Designing a minibinder against a Brevibacterium acetyltransferase

The target is the [ribosomal protein bS18]-alanine N-acetyltransferase of Brevibacterium, possibly just one domain of it: MRWWDIDRVAELDSVLFGADTWTPEFFWSQLASPVARMTIAVGPGDLLCGYVGVSVSGPQADILTIGTAPQAQGRGLGRRLLEHATDCARSAGAEVLHLEVAADNEPALGLYRSRGFEELGRRPGYYAGADAVVMRAFL

The starting design is an 87-residue minibinder: QTRIYFEGDELHARFVAPDGRRRSRVFPFPRSPDLEANLDQLYEIALAIMSEVLALKAAAGPDSPAGKQLAEDVSRELKRVYRELRQ

In silico complex, binder last:
């Protein structure tokens, strides 16, 4: 992901996350971060299909954000983006990968469980209208 | 007044920090016939500029109108320079 992708990624993020959307300025700060890795997935004609951000700080990594465009959903792209972020974290020396996900996001919860993530706890009201489920995978 | 522009083999950035001080930065930018090489070079320069701008904004306070305007103006000028390179 490069900074000239920010506007289109932020637009997709606003479609996916509503009140929990990242600002374009926050995307800039992640691109400038020495510990963050932002990746986009593009289809034919440079069509934005999805994105993932991961941060790695020593032995610990966090999924910062992950999203798939509505027209690209249901084709395994979310799994491939998660696998890419996992590979980035492992290659950078991380031992654990954490994430938060809305408690009502059953497709994402199913995906994360299938990839070895286990629930550690919940943060009440973390998202607009939902609790966050905190999950961890060992790398 | 925020301006980012090419001049000779250089990219210039001029802006006013939230404290009113003028800032001027000059980056070597020898153009390549390879567009991707030019875009990679612009990418690194843009990160350096925006990192400084975001630090200045943070120092002025999260709600500073001058800091918010500066970040917006620099982003707009970087987009214009990006479009110029692609022409």
């Amino acid at each position: 992901m490069r900074w000239w992708d920010i506007d289109r990624v932020a637009e997709l993020d606003s479609v996916l996350f509503g009140a929990d959307t990242w600002t374009p300025e926050f995307f800039w700060s992640q691109l400038a971060s020495p510990v963050a890795r932002m990746t986009i997935a593009v289809g034919p004609g440079d069509l934005l299909c999805g994105y993932v951000g991961v941060s790695v700080s020593g032995p610990q990594a966090d999924i910062l954000t992950i999203g798939t465009a509505p027209q690209a959903q249901g084709r395994g792209l979310g799994r491939r983006l998660l696998e890419h972020a996992t590979d980035c974290a492992r290659s950078a020396g991380a031992e654990v990968l954490h994430l938060e996900v809305a408690a009502d996001n059953e497709p994402a919860l199913g995906l994360y469980r299938s990839r070895g993530f286990e629930e550690l706890g919940r943060r009440p009201g973390y998202y607009a209208g939902a609790d966050a489920v905190v999950m961890r995978a060992f790398l | 007044q925020t301006r980012i522009y090419f001049e000779g083999d250089e990219l210039h950035a001029r802006f006013v920090a939230p404290d009113g001080r003028r800032r001027s930065r000059v980056f070597p930018f020898p153009r390549s016939p390879d567009l991707e090489a030019n875009l990679d070079q612009l990418y690194e320069i843009a990160l350096a500029i925006m990192s400084e701008v975001l630090a200045l904004k943070a120092a002025a306070g999260p709600d500073s109108p001058a800091g918010k305007q500066l970040a917006e103006d620099v982003s707009r000028e970087l987009k214009r320079v990006y479009r110029e390179l692609r022409q």

The site joins two stretches of the target. One runs from Met1 and Arg2, in a loop, into the helical residues Trp3, Trp4, Ile6 and Asp7. The other, also helical, supplies Glu25, Trp28, Ser29, Leu31 and Ala32. The tryptophans offer broad, largely nonpolar rings, with charged residues nearby, and the binder faces them with two helices.

Every structure and every verdict here comes from prediction, and none from measurement. Each mutant is made from, and compared with, the best design so far, called the template.

We begin with L39Y, in the binder's first helix, where Leu39 only grazes the target's Trp4. The mutant is a poorer predicted binder and is set aside. Its modelled complex is too uncertain to show what the tyrosine touches, so the contacts offer no explanation.

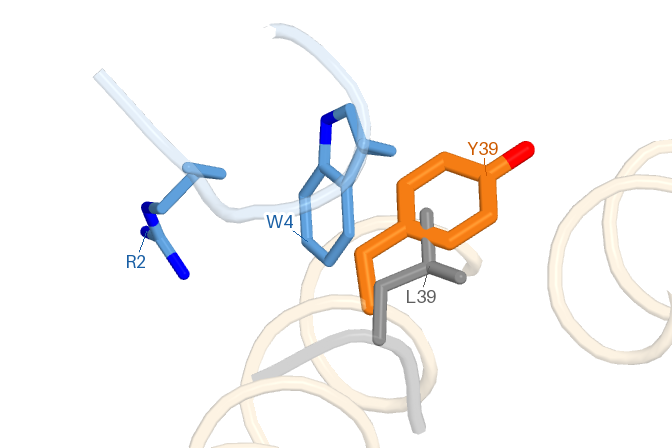
L39Y beside target Arg2 and Trp4, with the old side chain in gray, the new one in orange and target residues in blue. Only one of the repeated predictions is pictured each time, with dashes for its possible hydrogen bonds; the text follows the consensus of the predictions, so the two can differ.

In the second helix, L78E replaces a leucine that lies against the target's Trp3 and Trp28. The substitution is predicted to destabilize the complex, and Leu78 stays. The glutamate cannot be placed reliably, but burying a carboxylate between tryptophans would probably strip it of water without supplying a positive partner.

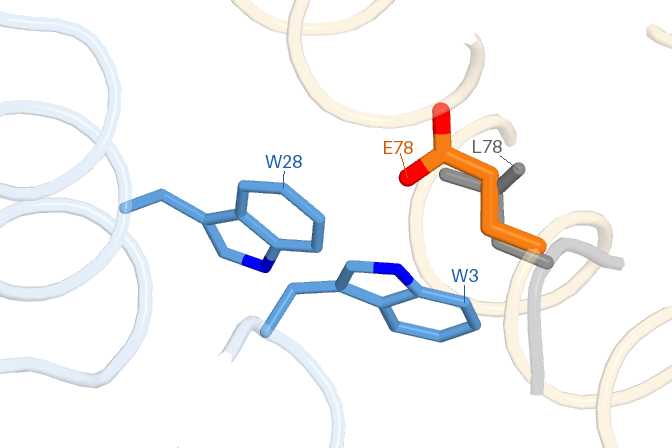
L78E with target Trp3 and Trp28.

L39F returns to the binder leucine that brushes target Trp4. The result is a predicted loss, with no trustworthy geometry to inspect. Phenylalanine lacks tyrosine's hydroxyl, so the difficulty in this template may lie with the bulky ring that they share.

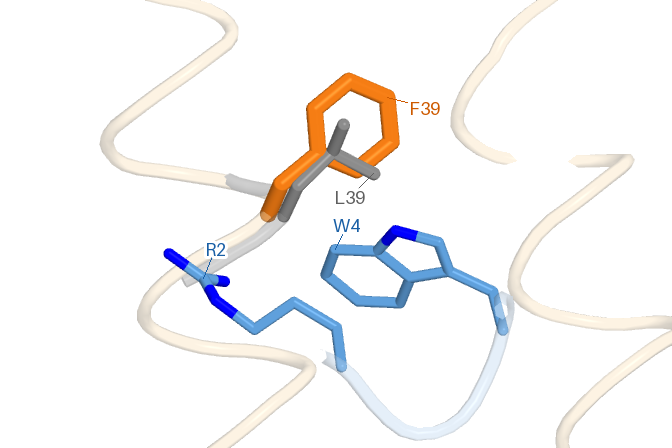
L39F with target Arg2 and Trp4.

The binder's Leu42, in the first helix, rests on target Trp3, and L42W exchanges it for tryptophan. This is predicted to weaken binding, so the leucine is retained. The position of the new ring is uncertain. One possibility is that a large, rigid indole does not fit the space that leucine fills.

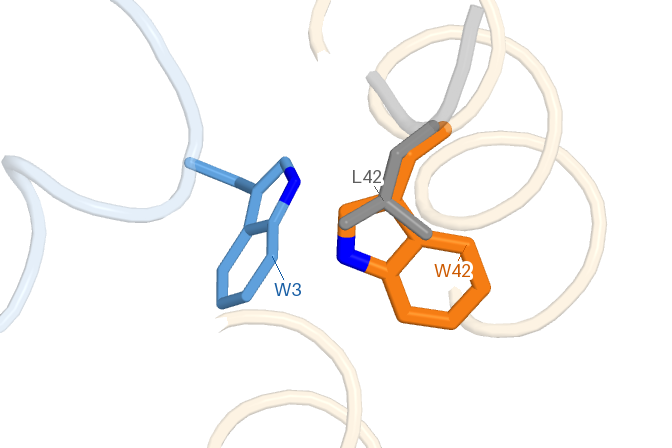
L42W with target Trp3.

Next door, Y43L replaces a tyrosine that lies across the target's Arg2, Trp3 and Trp4. The mutant is a poorer predicted binder, and the starting design remains the template. No dependable arrangement emerges for it, though leucine, being shorter and wholly nonpolar, may be a poor match for a patch that mixes rings with a charge.

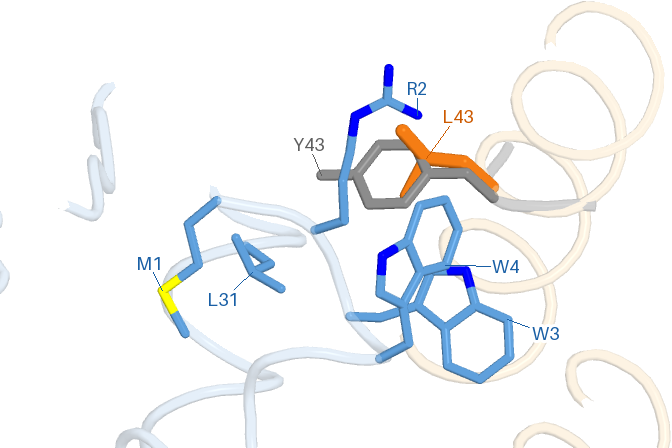
Y43L with target Met1, Arg2, Trp3, Trp4 and Leu31.

S75H alters a second-helix serine that makes only glancing contact with target Trp28. The predicted gain is large, and this mutant becomes the template. His75 sits against the target's Ile6, Asp7 and Trp28, and forms hydrogen bonds to Asp7 and Trp28. Elsewhere, binder Leu47 now reaches target Ala32, and binder Ala71 meets target Glu25. Histidine probably suits this spot because its ring fills space that serine leaves empty, while its nitrogens satisfy the polar groups around it.

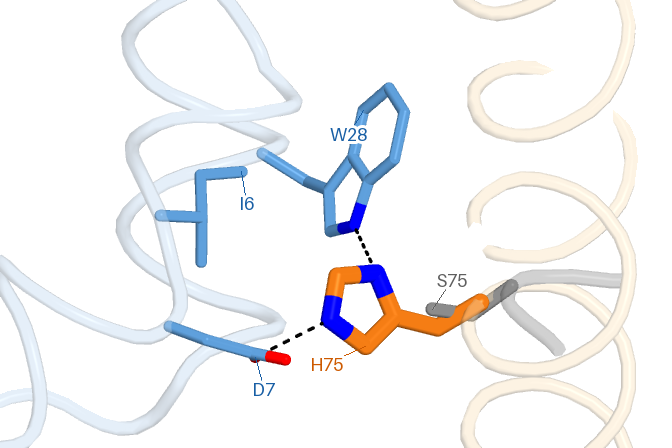
S75H with target Ile6, Asp7 and Trp28.

One helical turn along, K79L removes a lysine that touches target Asp7 and forms a salt bridge with it. The substitution is predicted to strengthen binding and joins His75 in the template. Leu79 lies against the target's Trp3 and Trp4 instead. Covering these rings may be worth more than an ion pair that competes with water, especially as His75 already gives Asp7 a partner.

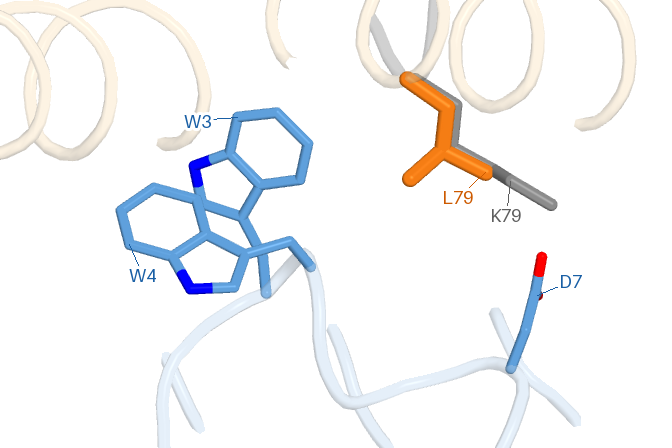
K79L with target Trp3, Trp4 and Asp7.

Back in the first helix, A46G takes the methyl group from an alanine in contact with target Trp3 and Trp28. This mutant is a better predicted binder, and the glycine is carried forward. Gly46 hardly reaches either ring, but binder Tyr43 gains a backbone hydrogen bond to Trp3, and binder Leu47 now also meets Trp3. The contact between binder Ala71 and target Glu25 disappears. Glycine usually costs a helix some stability, yet here the extra room seems to let its neighbours settle closer to the target.

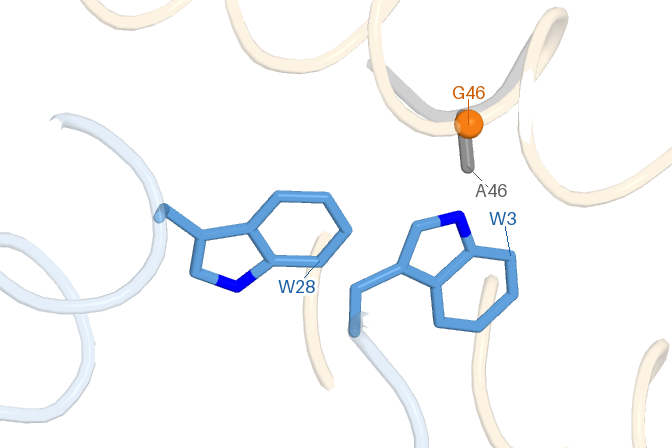
A46G with target Trp3 and Trp28.

Y82V shortens a second-helix residue that leans on the target's Trp3 and Trp4. Predicted binding is essentially unchanged, and the template keeps Tyr82. Valine touches the same tryptophans, which suggests that a modest nonpolar side chain is enough here.

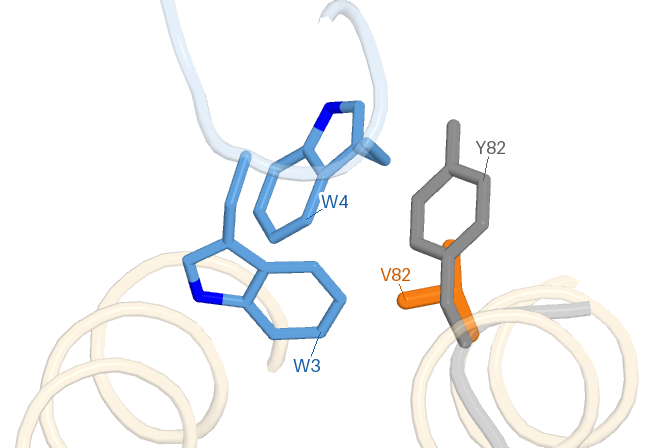
Y82V with target Trp3 and Trp4.

With L79V, the residue replaced is the binder leucine covering target Trp3 and Trp4. There is neither a clear predicted gain nor a loss, so Leu79 stays. Valine only skims the target's Trp3 and Asp7, and binder His75 loses its packing against target Trp28. Since this thinner contact is tolerated, part of the earlier benefit of K79L may come from simply removing the lysine.

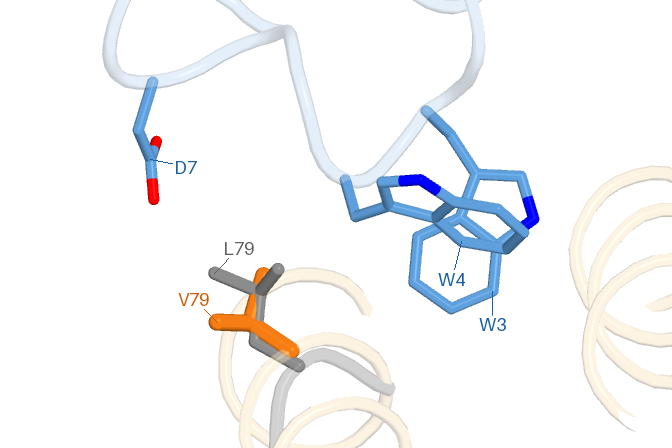
L79V with target Trp3, Trp4 and Asp7.

G46M puts methionine in place of the binder glycine that lies just within reach of target Trp3 and Trp28. It is predicted to destabilize the complex severely and is dropped. The model gives no reliable view of the methionine, but crowding is the likely cause. Glycine fares better than alanine and far better than methionine, as expected if the tryptophans need to come close to the binder's backbone.

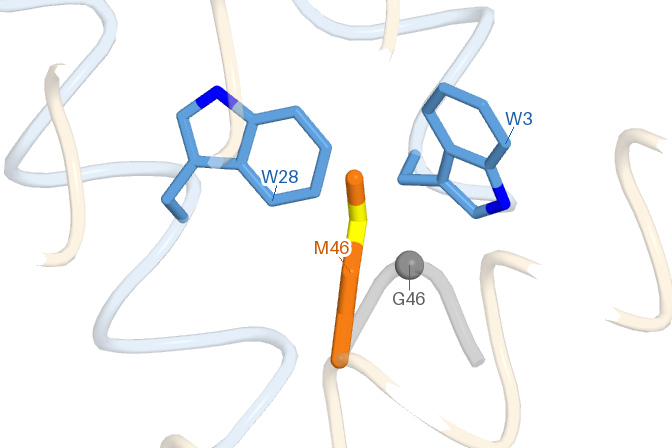
G46M with target Trp3 and Trp28.

L39Y is now made in the current template, where Leu39 rests against target Trp4. The mutant is about as good a predicted binder as the template, which keeps its leucine. Tyr39 maintains the Trp4 contact, and binder Ala71 regains target Glu25. The same substitution is a predicted loss in the starting design, so its effect depends on the background. Perhaps an interface that is better anchored elsewhere can accommodate the ring.

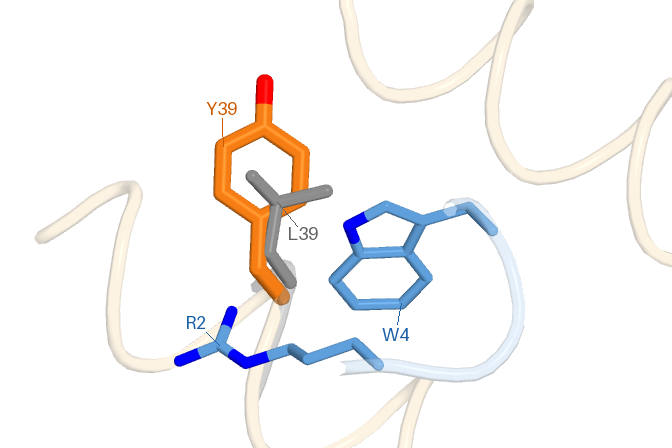
L39Y with target Arg2 and Trp4.

Y43D replaces the binder tyrosine that spans target Arg2, Trp3 and Trp4 and has a backbone hydrogen bond to Trp3. The predicted effect is neutral, and Tyr43 is retained. Aspartate gives up the packing against Trp3, but still touches Arg2 and Trp4, preserves the backbone bond and adds a salt bridge to Arg2. That charge pair plausibly offsets the lost ring. Leucine could offer no such compensation, although Y43L belongs to a different template and the comparison is indirect.

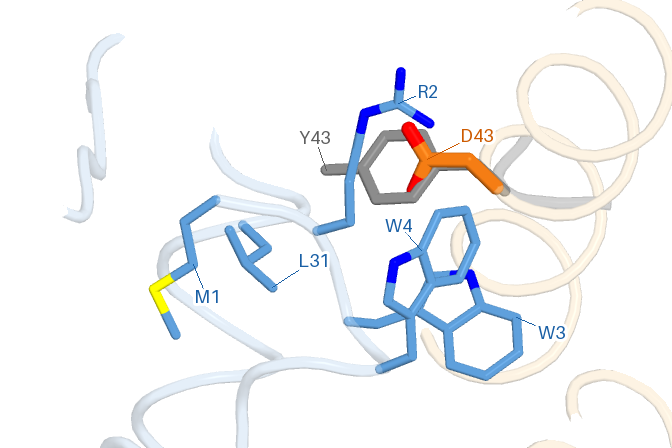
Y43D with target Met1, Arg2, Trp3, Trp4 and Leu31.

In the first helix, Leu47 reaches the target's Trp3, Trp28, Leu31 and Ala32, and L47V trims it by one carbon. Predicted binding holds about level, and the template is unchanged. Valine keeps only the Ala32 contact, while binder Leu54 comes to rest on Trp28. This may make up some of the difference, and it shows why the contacts of one residue are an incomplete guide to its importance.

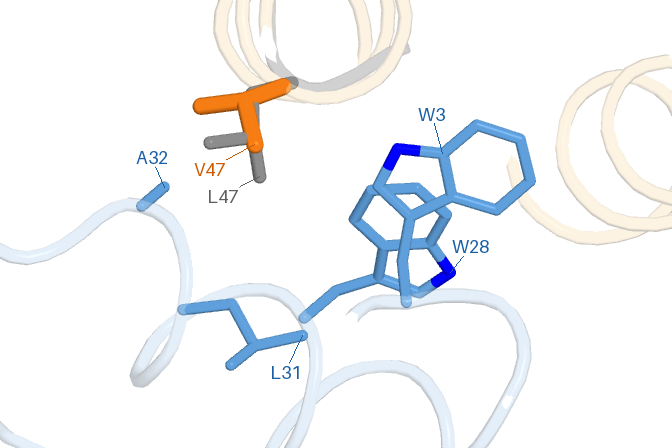
L47V with target Trp3, Trp28, Leu31 and Ala32.

L79I swaps the binder leucine on target Trp3 and Trp4 for its isomer. The complex is predicted to be about as stable as before, and Leu79 remains. Isoleucine meets both rings too. With leucine, valine and isoleucine performing alike, nonpolar character appears to matter more here than exact shape.

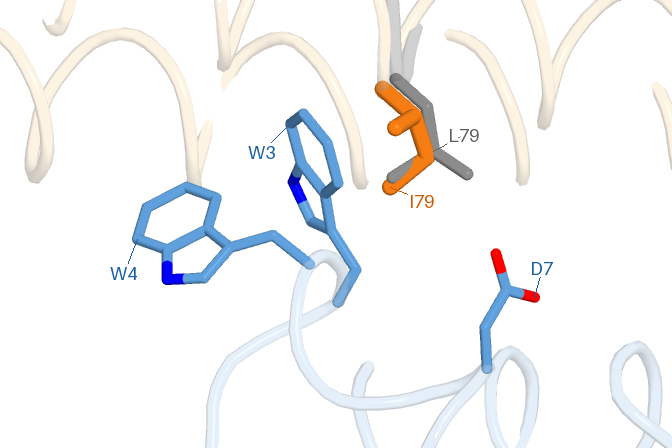
L79I with target Trp3, Trp4 and Asp7.

M50I changes a first-helix methionine that lies on target Trp28. The substitution is predicted to weaken binding and is not kept. Ile50 still touches Trp28, and binder Leu54 joins it there, but binder Leu47 loses contact with target Trp28 and Ala32. Isoleucine branches near the backbone and may fit the ring less well than flexible methionine, shifting the helix. The lost contact between Leu47 and Trp28 is unlikely to be the whole reason, since L47V gives it up at no evident cost.

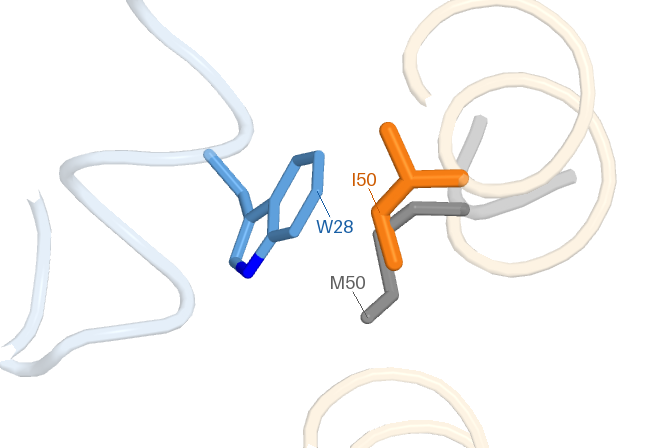
M50I with target Trp28.

The best design overall carries A46G, S75H and K79L, and is a far better predicted binder than the start, with a confidently modelled interface: QTRIYFEGDELHARFVAPDGRRRSRVFPFPRSPDLEANLDQLYEIGLAIMSEVLALKAAAGPDSPAGKQLAEDVHRELLRVYRELRQ

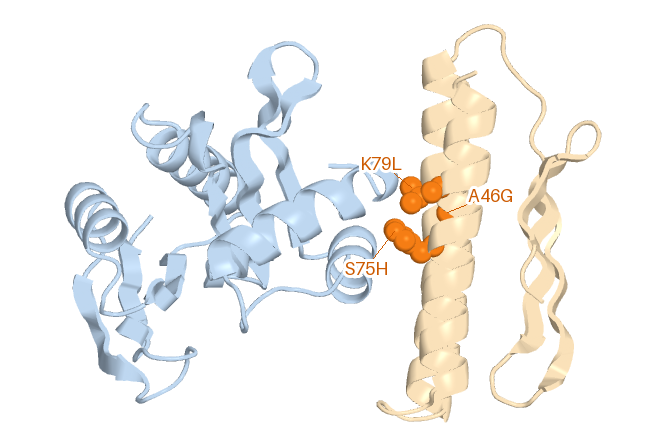
The whole final complex, with the target in pale blue, the binder in pale orange and the side chains that differ from the start as orange spheres.

The predictions favor a binder that covers the target's Trp3, Trp4 and Trp28 with closely fitting, mostly nonpolar side chains. Leu39, Leu42, Tyr43, Leu47 and Met50 provide these from the first helix, and Leu78, Leu79 and Tyr82 from the second. Polar contacts complete the interface. Histidine at binder position 75, the source of the largest predicted gain, hydrogen-bonds to target Asp7 and Trp28, while binder Asp40 and Lys57 form salt bridges with target Arg2 and Glu25, respectively.

On the binder, the predictions also favor glycine at 46, an aliphatic residue over lysine at 79, and methionine over isoleucine at 50. Taken singly in the best design, tyrosine at 39, aspartate at 43 and valine at 47 or 82 are tolerated. What they disfavor most is a long side chain at 46, followed by glutamate at 78, tryptophan at 42 and leucine at 43, with aromatic rings at 39 a risk that depends on the rest of the interface.